Researcher: A phenylalanine flanked by two glycines marks this site, on a strand of the DUF2442 domain-containing protein from Campylobacterales.

The target: MNTLKSRELIQSVGFGNDKMYIEFNNNRVLTVPYSYTKKLANASLNDLKDYRLIANGMGIHFEKIDEDISIDGIIRDFGNETKRINISVSTSFLDLADQYAKEHNMSHSALLQKATMEYINLGRAKALK

The starting binder, a nanobody numbered sequentially: QVQLQESGGGLVQAGGSLRLSCAASGRTSSLQAAGWFRQAPGKEREFVATIRWSDGSTYYTDSVKGRFTISRDNAKNTVYLQMNSLKPDDTAVYYCAAIEIWMRALYNEDLANYWGQGTQVTVSS

How do they meet?

Modeller: The binder's CDR3 loop lies against that residue, Phe15, and its neighbours. Every structure and outcome here is computed by prediction, and none is measured.

Researcher: The first round puts leucine in place of Glu100, a CDR3 residue that grazes the target's Phe15, Gly16 and Asn17. Does it help or hurt?

Modeller: It is predicted to hurt, and the binder has no reliable placement. Beside the target's Asn17, a polar side chain may fit better than a greasy one.

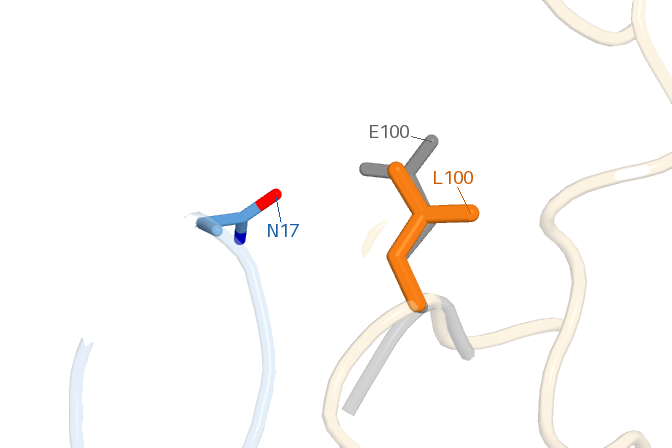
Leucine replacing Glu100 near Asn17, overlaid on the earlier pose, with the old side chain gray, the new one orange and target residues blue. Here and below, any dashes link polar atoms that lie close in one sampled model; the text counts only contacts that most of the models share.

Researcher: How does phenylalanine in place of Met103, which rests on the target's Gly14, change affinity?

Modeller: The prediction lowers it and leaves the pose uncertain. Glycine exposes the strand's backbone, and flexible methionine may settle there more easily than a rigid ring.

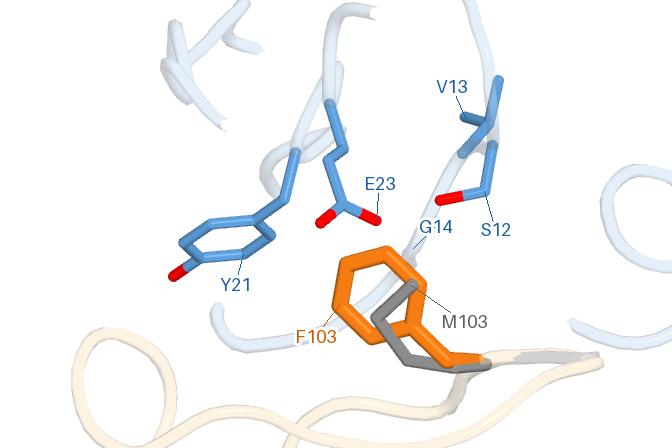
Phenylalanine replacing Met103, with the target's Ser12, Val13, Gly14, Tyr21 and Glu23.

Researcher: Trp102 makes a backbone-to-backbone hydrogen bond with the target's Phe15 and presses against Phe15 and Lys49. How does glutamine there compare with the current lead, still the starting design?

Modeller: It is expected to underperform, with no dependable pose. Glutamine offers the same backbone, so the loss probably comes from removing the broad indole ring.

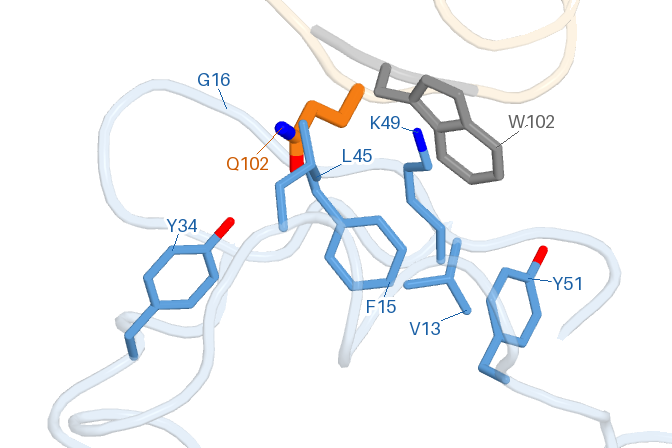
Glutamine replacing Trp102, overlaid on the earlier pose near the target's Phe15 and Lys49.

Researcher: Take glutamate in place of Ser54, leucine for Ile101 and lysine for Arg104. Ser54, in CDR2, has no lasting contact. Ile101 sits on the target's Gly14, Phe15 and Tyr21, while Arg104 leans on Tyr51 and hydrogen-bonds to the backbone of Lys49 and Tyr51. Tighter, looser or the same?

Modeller: Looser, as modelled, and the placement is unclear. Leucine branches differently and lysine has fewer hydrogen-bond donors, but this round cannot separate the mutations.

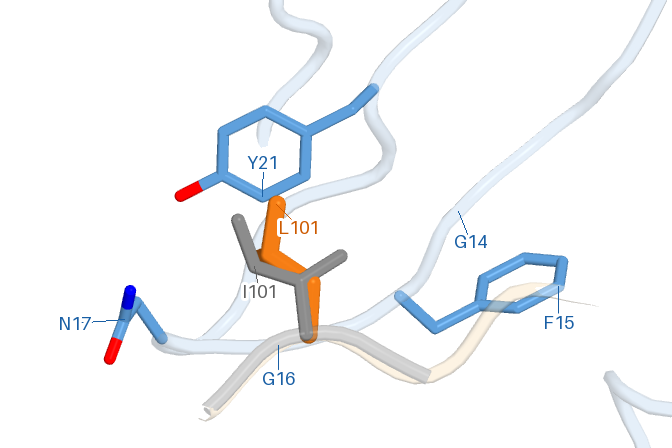
Leucine replacing Ile101, overlaid on the earlier pose near the target's Gly14, Phe15 and Tyr21.

Researcher: What follows from histidine in place of Asn108, which hydrogen-bonds to the target's Glu23?

Modeller: Reduced predicted binding, without a trustworthy pose. Histidine can donate a hydrogen bond too, so asparagine's size and geometry may be what counts.

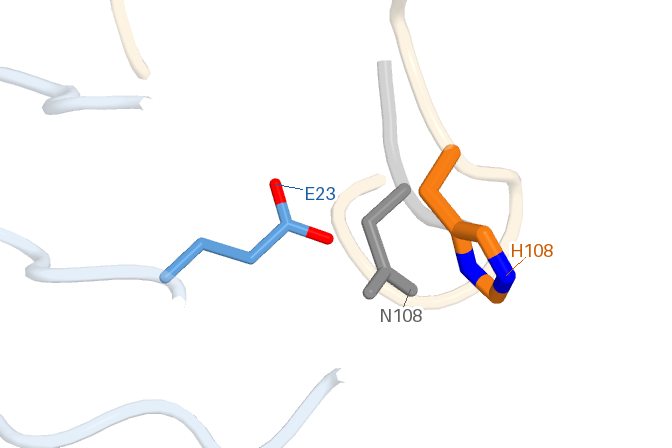
Histidine replacing Asn108 beside the target's Glu23.

Researcher: Does it help to put threonine in place of the noncontacting Ser54, leucine for Ile101 on the target strand, and asparagine for Arg104 at the target's Lys49 and Tyr51?

Modeller: It hurts in the prediction, and no clear pose emerges. Asparagine may be too short to reach arginine's partners, though either companion mutation could contribute.

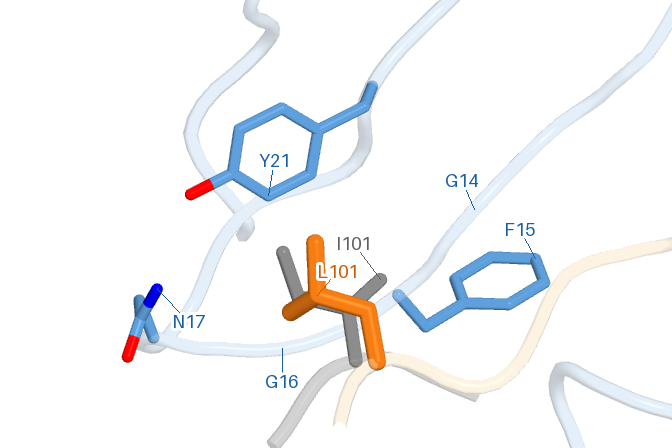
Leucine replacing Ile101, with the target strand from Gly14 to Asn17, and Tyr21.

Researcher: How does affinity respond to arginine in place of Ser54, phenylalanine for Trp102 and asparagine for Asp110? Only Trp102 has regular partners, the target's Phe15 and Lys49.

Modeller: Predicted affinity falls, and the docking is doubtful. A smaller ring may cover those partners less well, but its effect is not isolated.

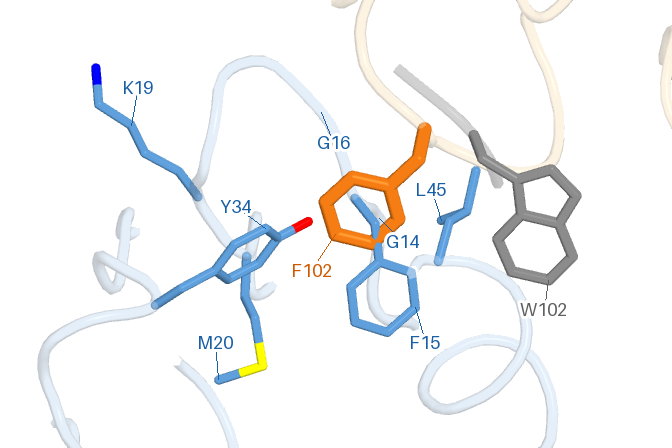
Phenylalanine replacing Trp102, overlaid on the earlier pose near the target's Gly14, Phe15 and Tyr34.

Researcher: Evaluate glutamate in place of Ser54, glutamine for Ile101 and arginine for Asn113. Ser54 is free of the target, Ile101 meets its Gly14, Phe15 and Tyr21, and Asn113 brushes its Asn17.

Modeller: The variant is computed to trail the current lead, with its position unresolved. A polar amide on that largely nonpolar patch is one plausible cause among the three.

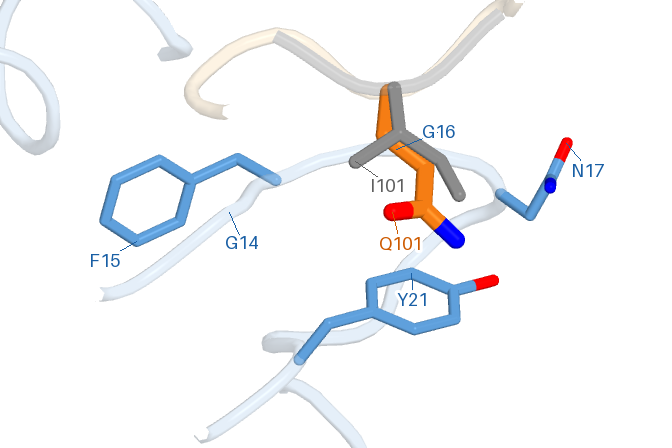
Glutamine replacing Ile101, overlaid on the earlier pose near the target's Gly14, Phe15 and Tyr21.

Researcher: What is the verdict on alanine in place of Asp110, a CDR3 residue with no persistent target contact?

Modeller: Tighter, by prediction, so this becomes the current lead. Alanine has no lasting partner either, but Ile101 gains contact with the target's Gly16, and Met103 with Val13. Removing the charge may let the loop seat more snugly.

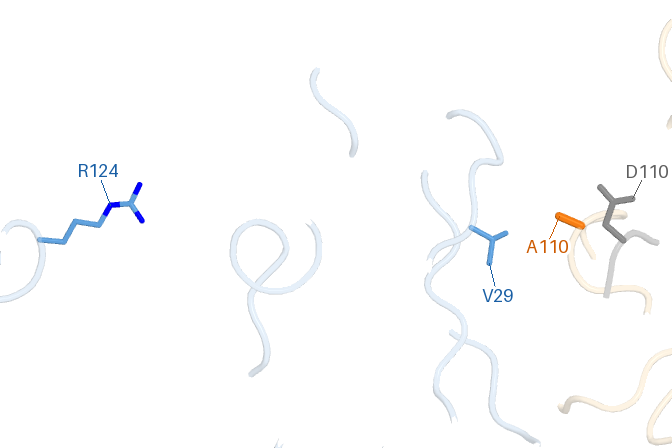
Alanine replacing Asp110, with the target's Val29 and Arg124.

Researcher: Summarise the effect of isoleucine in place of Leu106 and arginine for Tyr107, both in CDR3 and neither regularly touching the target.

Modeller: Greatly enhanced predicted binding, and both mutations join the current lead. Neither new residue engages the target, so the contacts do not explain the gain. One or both might favor a suitable loop shape.

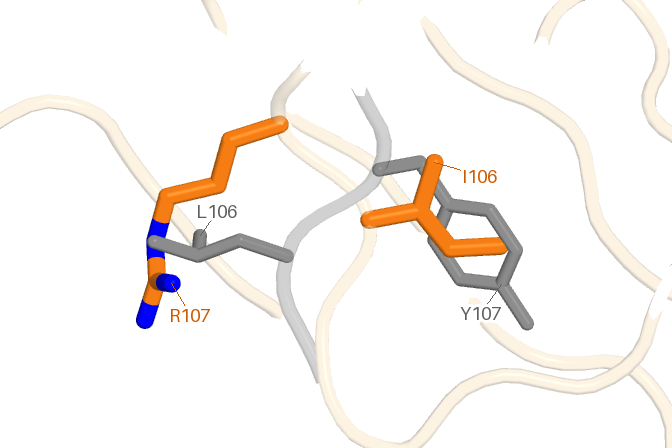
Isoleucine replacing Leu106 and arginine replacing Tyr107, with no target residue near enough to draw.

Researcher: Consider lysine in place of Arg104, isoleucine for Asn108 and arginine for Leu111. Arg104 holds the target's Lys49 and Tyr51, Asn108 now hydrogen-bonds to Glu23 and the Asn27 backbone, and Leu111 lies on Tyr21 and Val29. Help or hurt?

Modeller: They are predicted to hurt badly, leaving no credible pose. Isoleucine's side chain cannot hydrogen-bond, and arginine brings charge to a hydrophobic contact. Any of the three could be responsible.

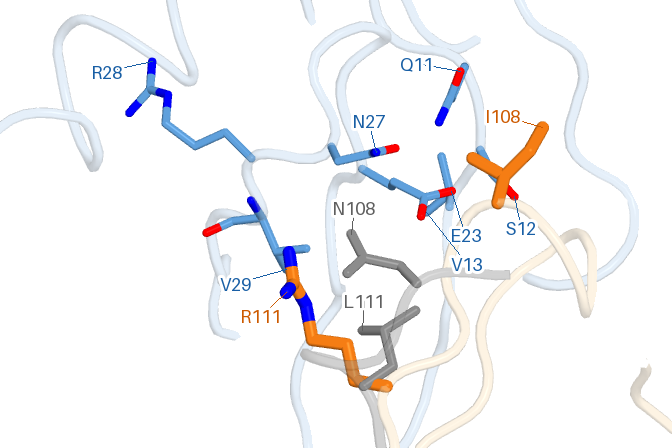
Isoleucine replacing Asn108 and arginine replacing Leu111, overlaid on the earlier pose near the target's Glu23, Asn27 and Val29.

Researcher: How does affinity change with leucine in place of CDR2's Trp53, threonine for Glu100 and aspartate for Asn113? None has a stable target contact in the current lead.

Modeller: Computed affinity rises, and all three are carried forward. Thr100 hydrogen-bonds to the target's Asn17, while Leu53 and Asp113 find no consistent partner. A short hydroxyl side chain seems suited to that loop residue, though the credit may be shared.

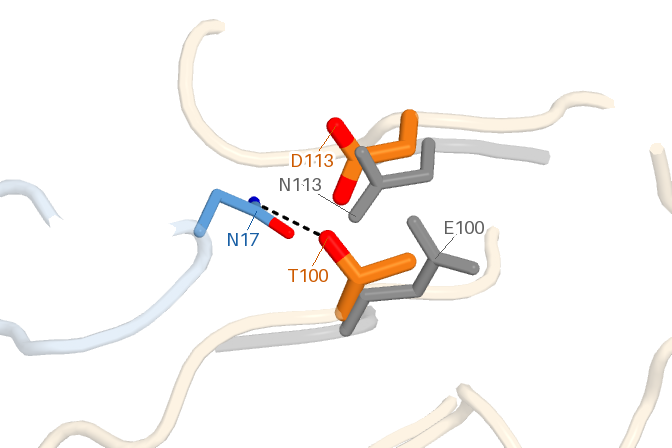
Threonine replacing Glu100 and aspartate replacing Asn113, with the target's Asn17.

Researcher: Compare the current lead with proline in place of Ala105 and leucine back in place of Ile106. Neither present residue keeps contact with the target.

Modeller: The variant is predicted to underperform by a wide margin. Pro105 skims the target's Ser12, and Leu106 stays unengaged. Arg104 loses its hold on Lys49 and Tyr51 and makes a backbone hydrogen bond with Ser12, while Met103 picks up Glu23. Proline's constrained backbone may redirect the loop, but the return to leucine could also matter.

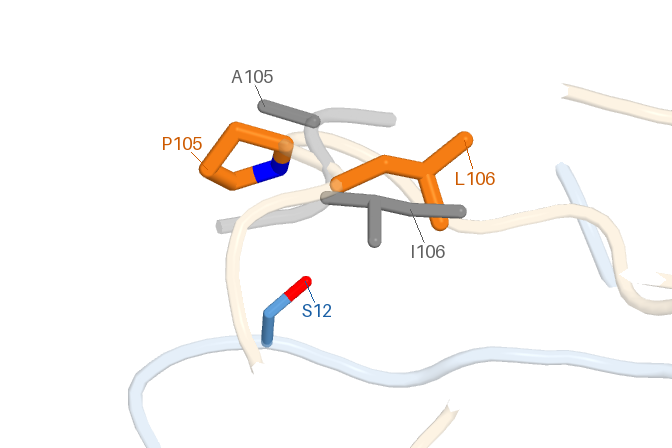
Proline replacing Ala105 and leucine replacing Ile106, with the target's Ser12.

Researcher: Give a verdict on alanine in place of Thr100, serine for Met103 and isoleucine for Arg104. Thr100 bonds to the target's Asn17, Met103 covers Val13 and Gly14, and Arg104 holds Lys49 and Tyr51.

Modeller: Much looser, as modelled. Ala100 loses the hydrogen bond, and Ser103 only brushes the target's Ser12, Val13 and Gly14. Ile104 still rests on Tyr51 but cannot make arginine's bonds to the backbone. The binder's Ala110 gains contact with Val29, apparently too little to offset these combined losses.

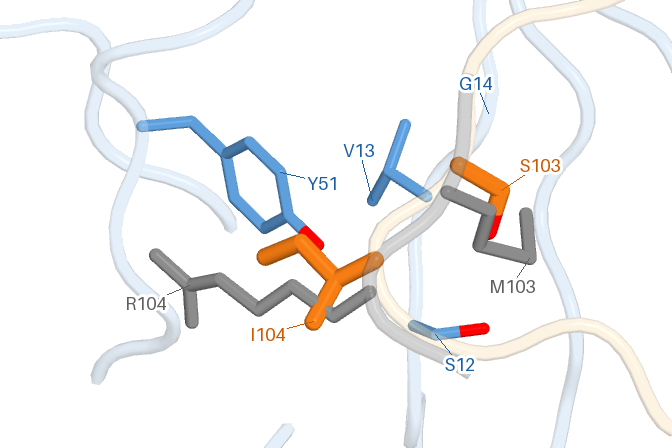
Serine replacing Met103 and isoleucine replacing Arg104, with the old binder overlaid on the new pose near the target's Val13, Gly14 and Tyr51.

Researcher: What comes of tyrosine in place of Ile101, valine for Met103 and serine for Leu111? Ile101 contacts the target's Phe15, Gly16 and Tyr21, Met103 its Val13 and Gly14, and Leu111 its Tyr21 and Val29.

Modeller: Sharply reduced predicted binding, with no settled placement. Tyrosine may crowd the strand, while valine and serine offer less hydrophobic surface. Their separate effects are unknown.

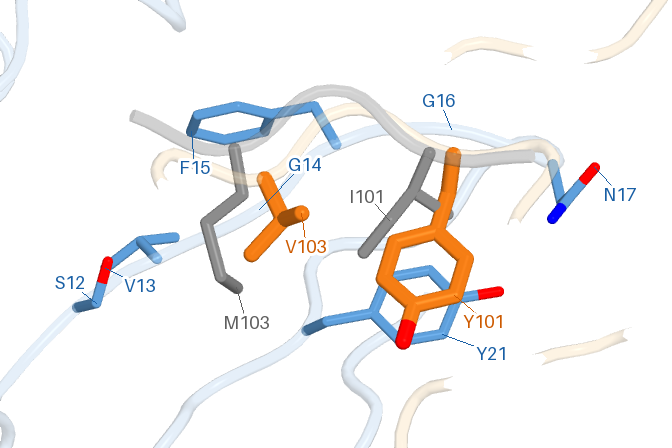
Tyrosine replacing Ile101 and valine replacing Met103, overlaid on the earlier pose near the target's Val13, Gly14, Phe15 and Tyr21.

Researcher: Do arginine in place of Thr100, leucine for Ile101 and lysine for Asn108 help or hurt? The old residues meet the target at Asn17, the Phe15 patch, and Glu23 and Asn27, respectively.

Modeller: They are expected to hurt severely, and the pose is unreliable. Lysine could in principle pair with Glu23, but long side chains may overshoot where short ones made hydrogen bonds. Leucine may add to the loss.

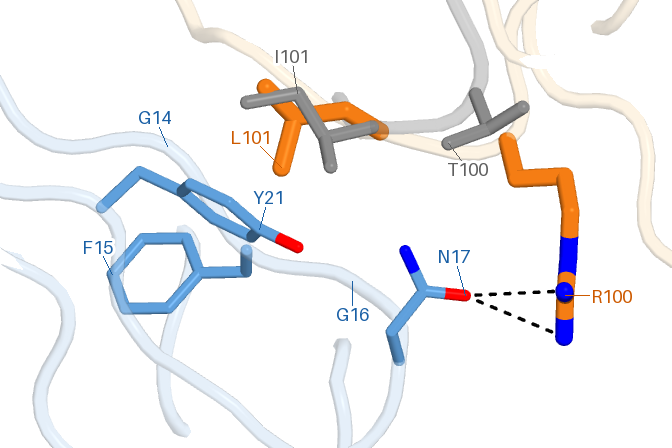
Arginine replacing Thr100 and leucine replacing Ile101, with the target's Phe15, Gly16, Asn17 and Tyr21.

Researcher: How is affinity affected by glycine in place of Ile101, on the target's Phe15, Gly16 and Tyr21, with leucine for Arg104, at its Lys49 and Tyr51?

Modeller: Predicted affinity drops steeply, and the binder cannot be placed with confidence. Glycine removes a packing side chain and leucine lacks arginine's hydrogen-bond donors, so both contacts probably suffer.

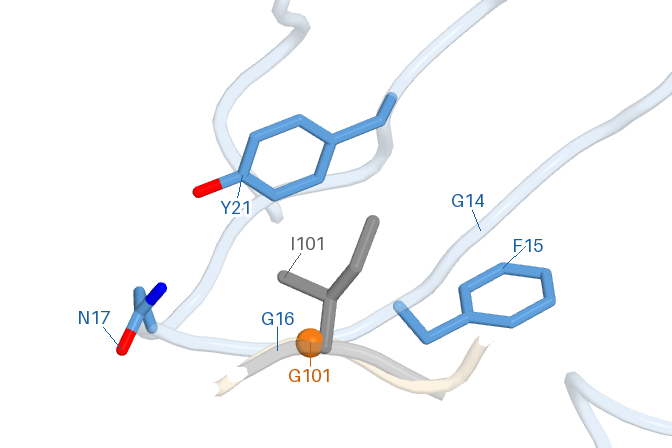
Glycine replacing Ile101, overlaid on the earlier pose near the target's Phe15, Gly16 and Tyr21.

Researcher: Which design comes out best overall?

Modeller: The one carrying Leu53, Thr100, Ile106, Arg107, Ala110 and Asp113. It is predicted to bind far better than the start, with a confidently modelled interface.

Its sequence: QVQLQESGGGLVQAGGSLRLSCAASGRTSSLQAAGWFRQAPGKEREFVATIRLSDGSTYYTDSVKGRFTISRDNAKNTVYLQMNSLKPDDTAVYYCAAITIWMRAIRNEALADYWGQGTQVTVSS

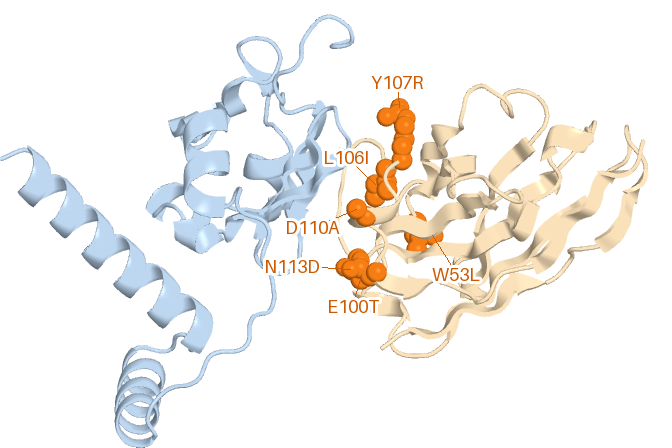
The final complex, with the target pale blue, the binder pale orange and side chains that differ from the start as orange spheres.

Researcher: What does this target want from a binder?

Modeller: The predictions favor a hydrophobic CDR3 stretch along the target strand: Ile101 on Phe15, Gly16 and Tyr21, the large ring of Trp102 on Phe15 and Lys49, and flexible Met103 on Val13 and Gly14. Trp102 also pairs its backbone with Phe15, and the binder's Leu111 covers Tyr21 and Val29.

Around that core they favor well-sized polar side chains: Thr100 for the target's Asn17, Asn108 for Glu23 and the Asn27 backbone, and Arg104 for the backbone of Lys49 and Tyr51. Residues without direct contacts count too, with alanine preferred at binder position 110 and Ile106 and Arg107 favored as a pair.

They disfavor shrinking Trp102, a ring at position 103 or 108, and leucine at 100. Replacing Ile101, Arg104 or Leu111, even conservatively for the first two, or putting proline at 105 also looks risky, although those mutations only appear in combinations.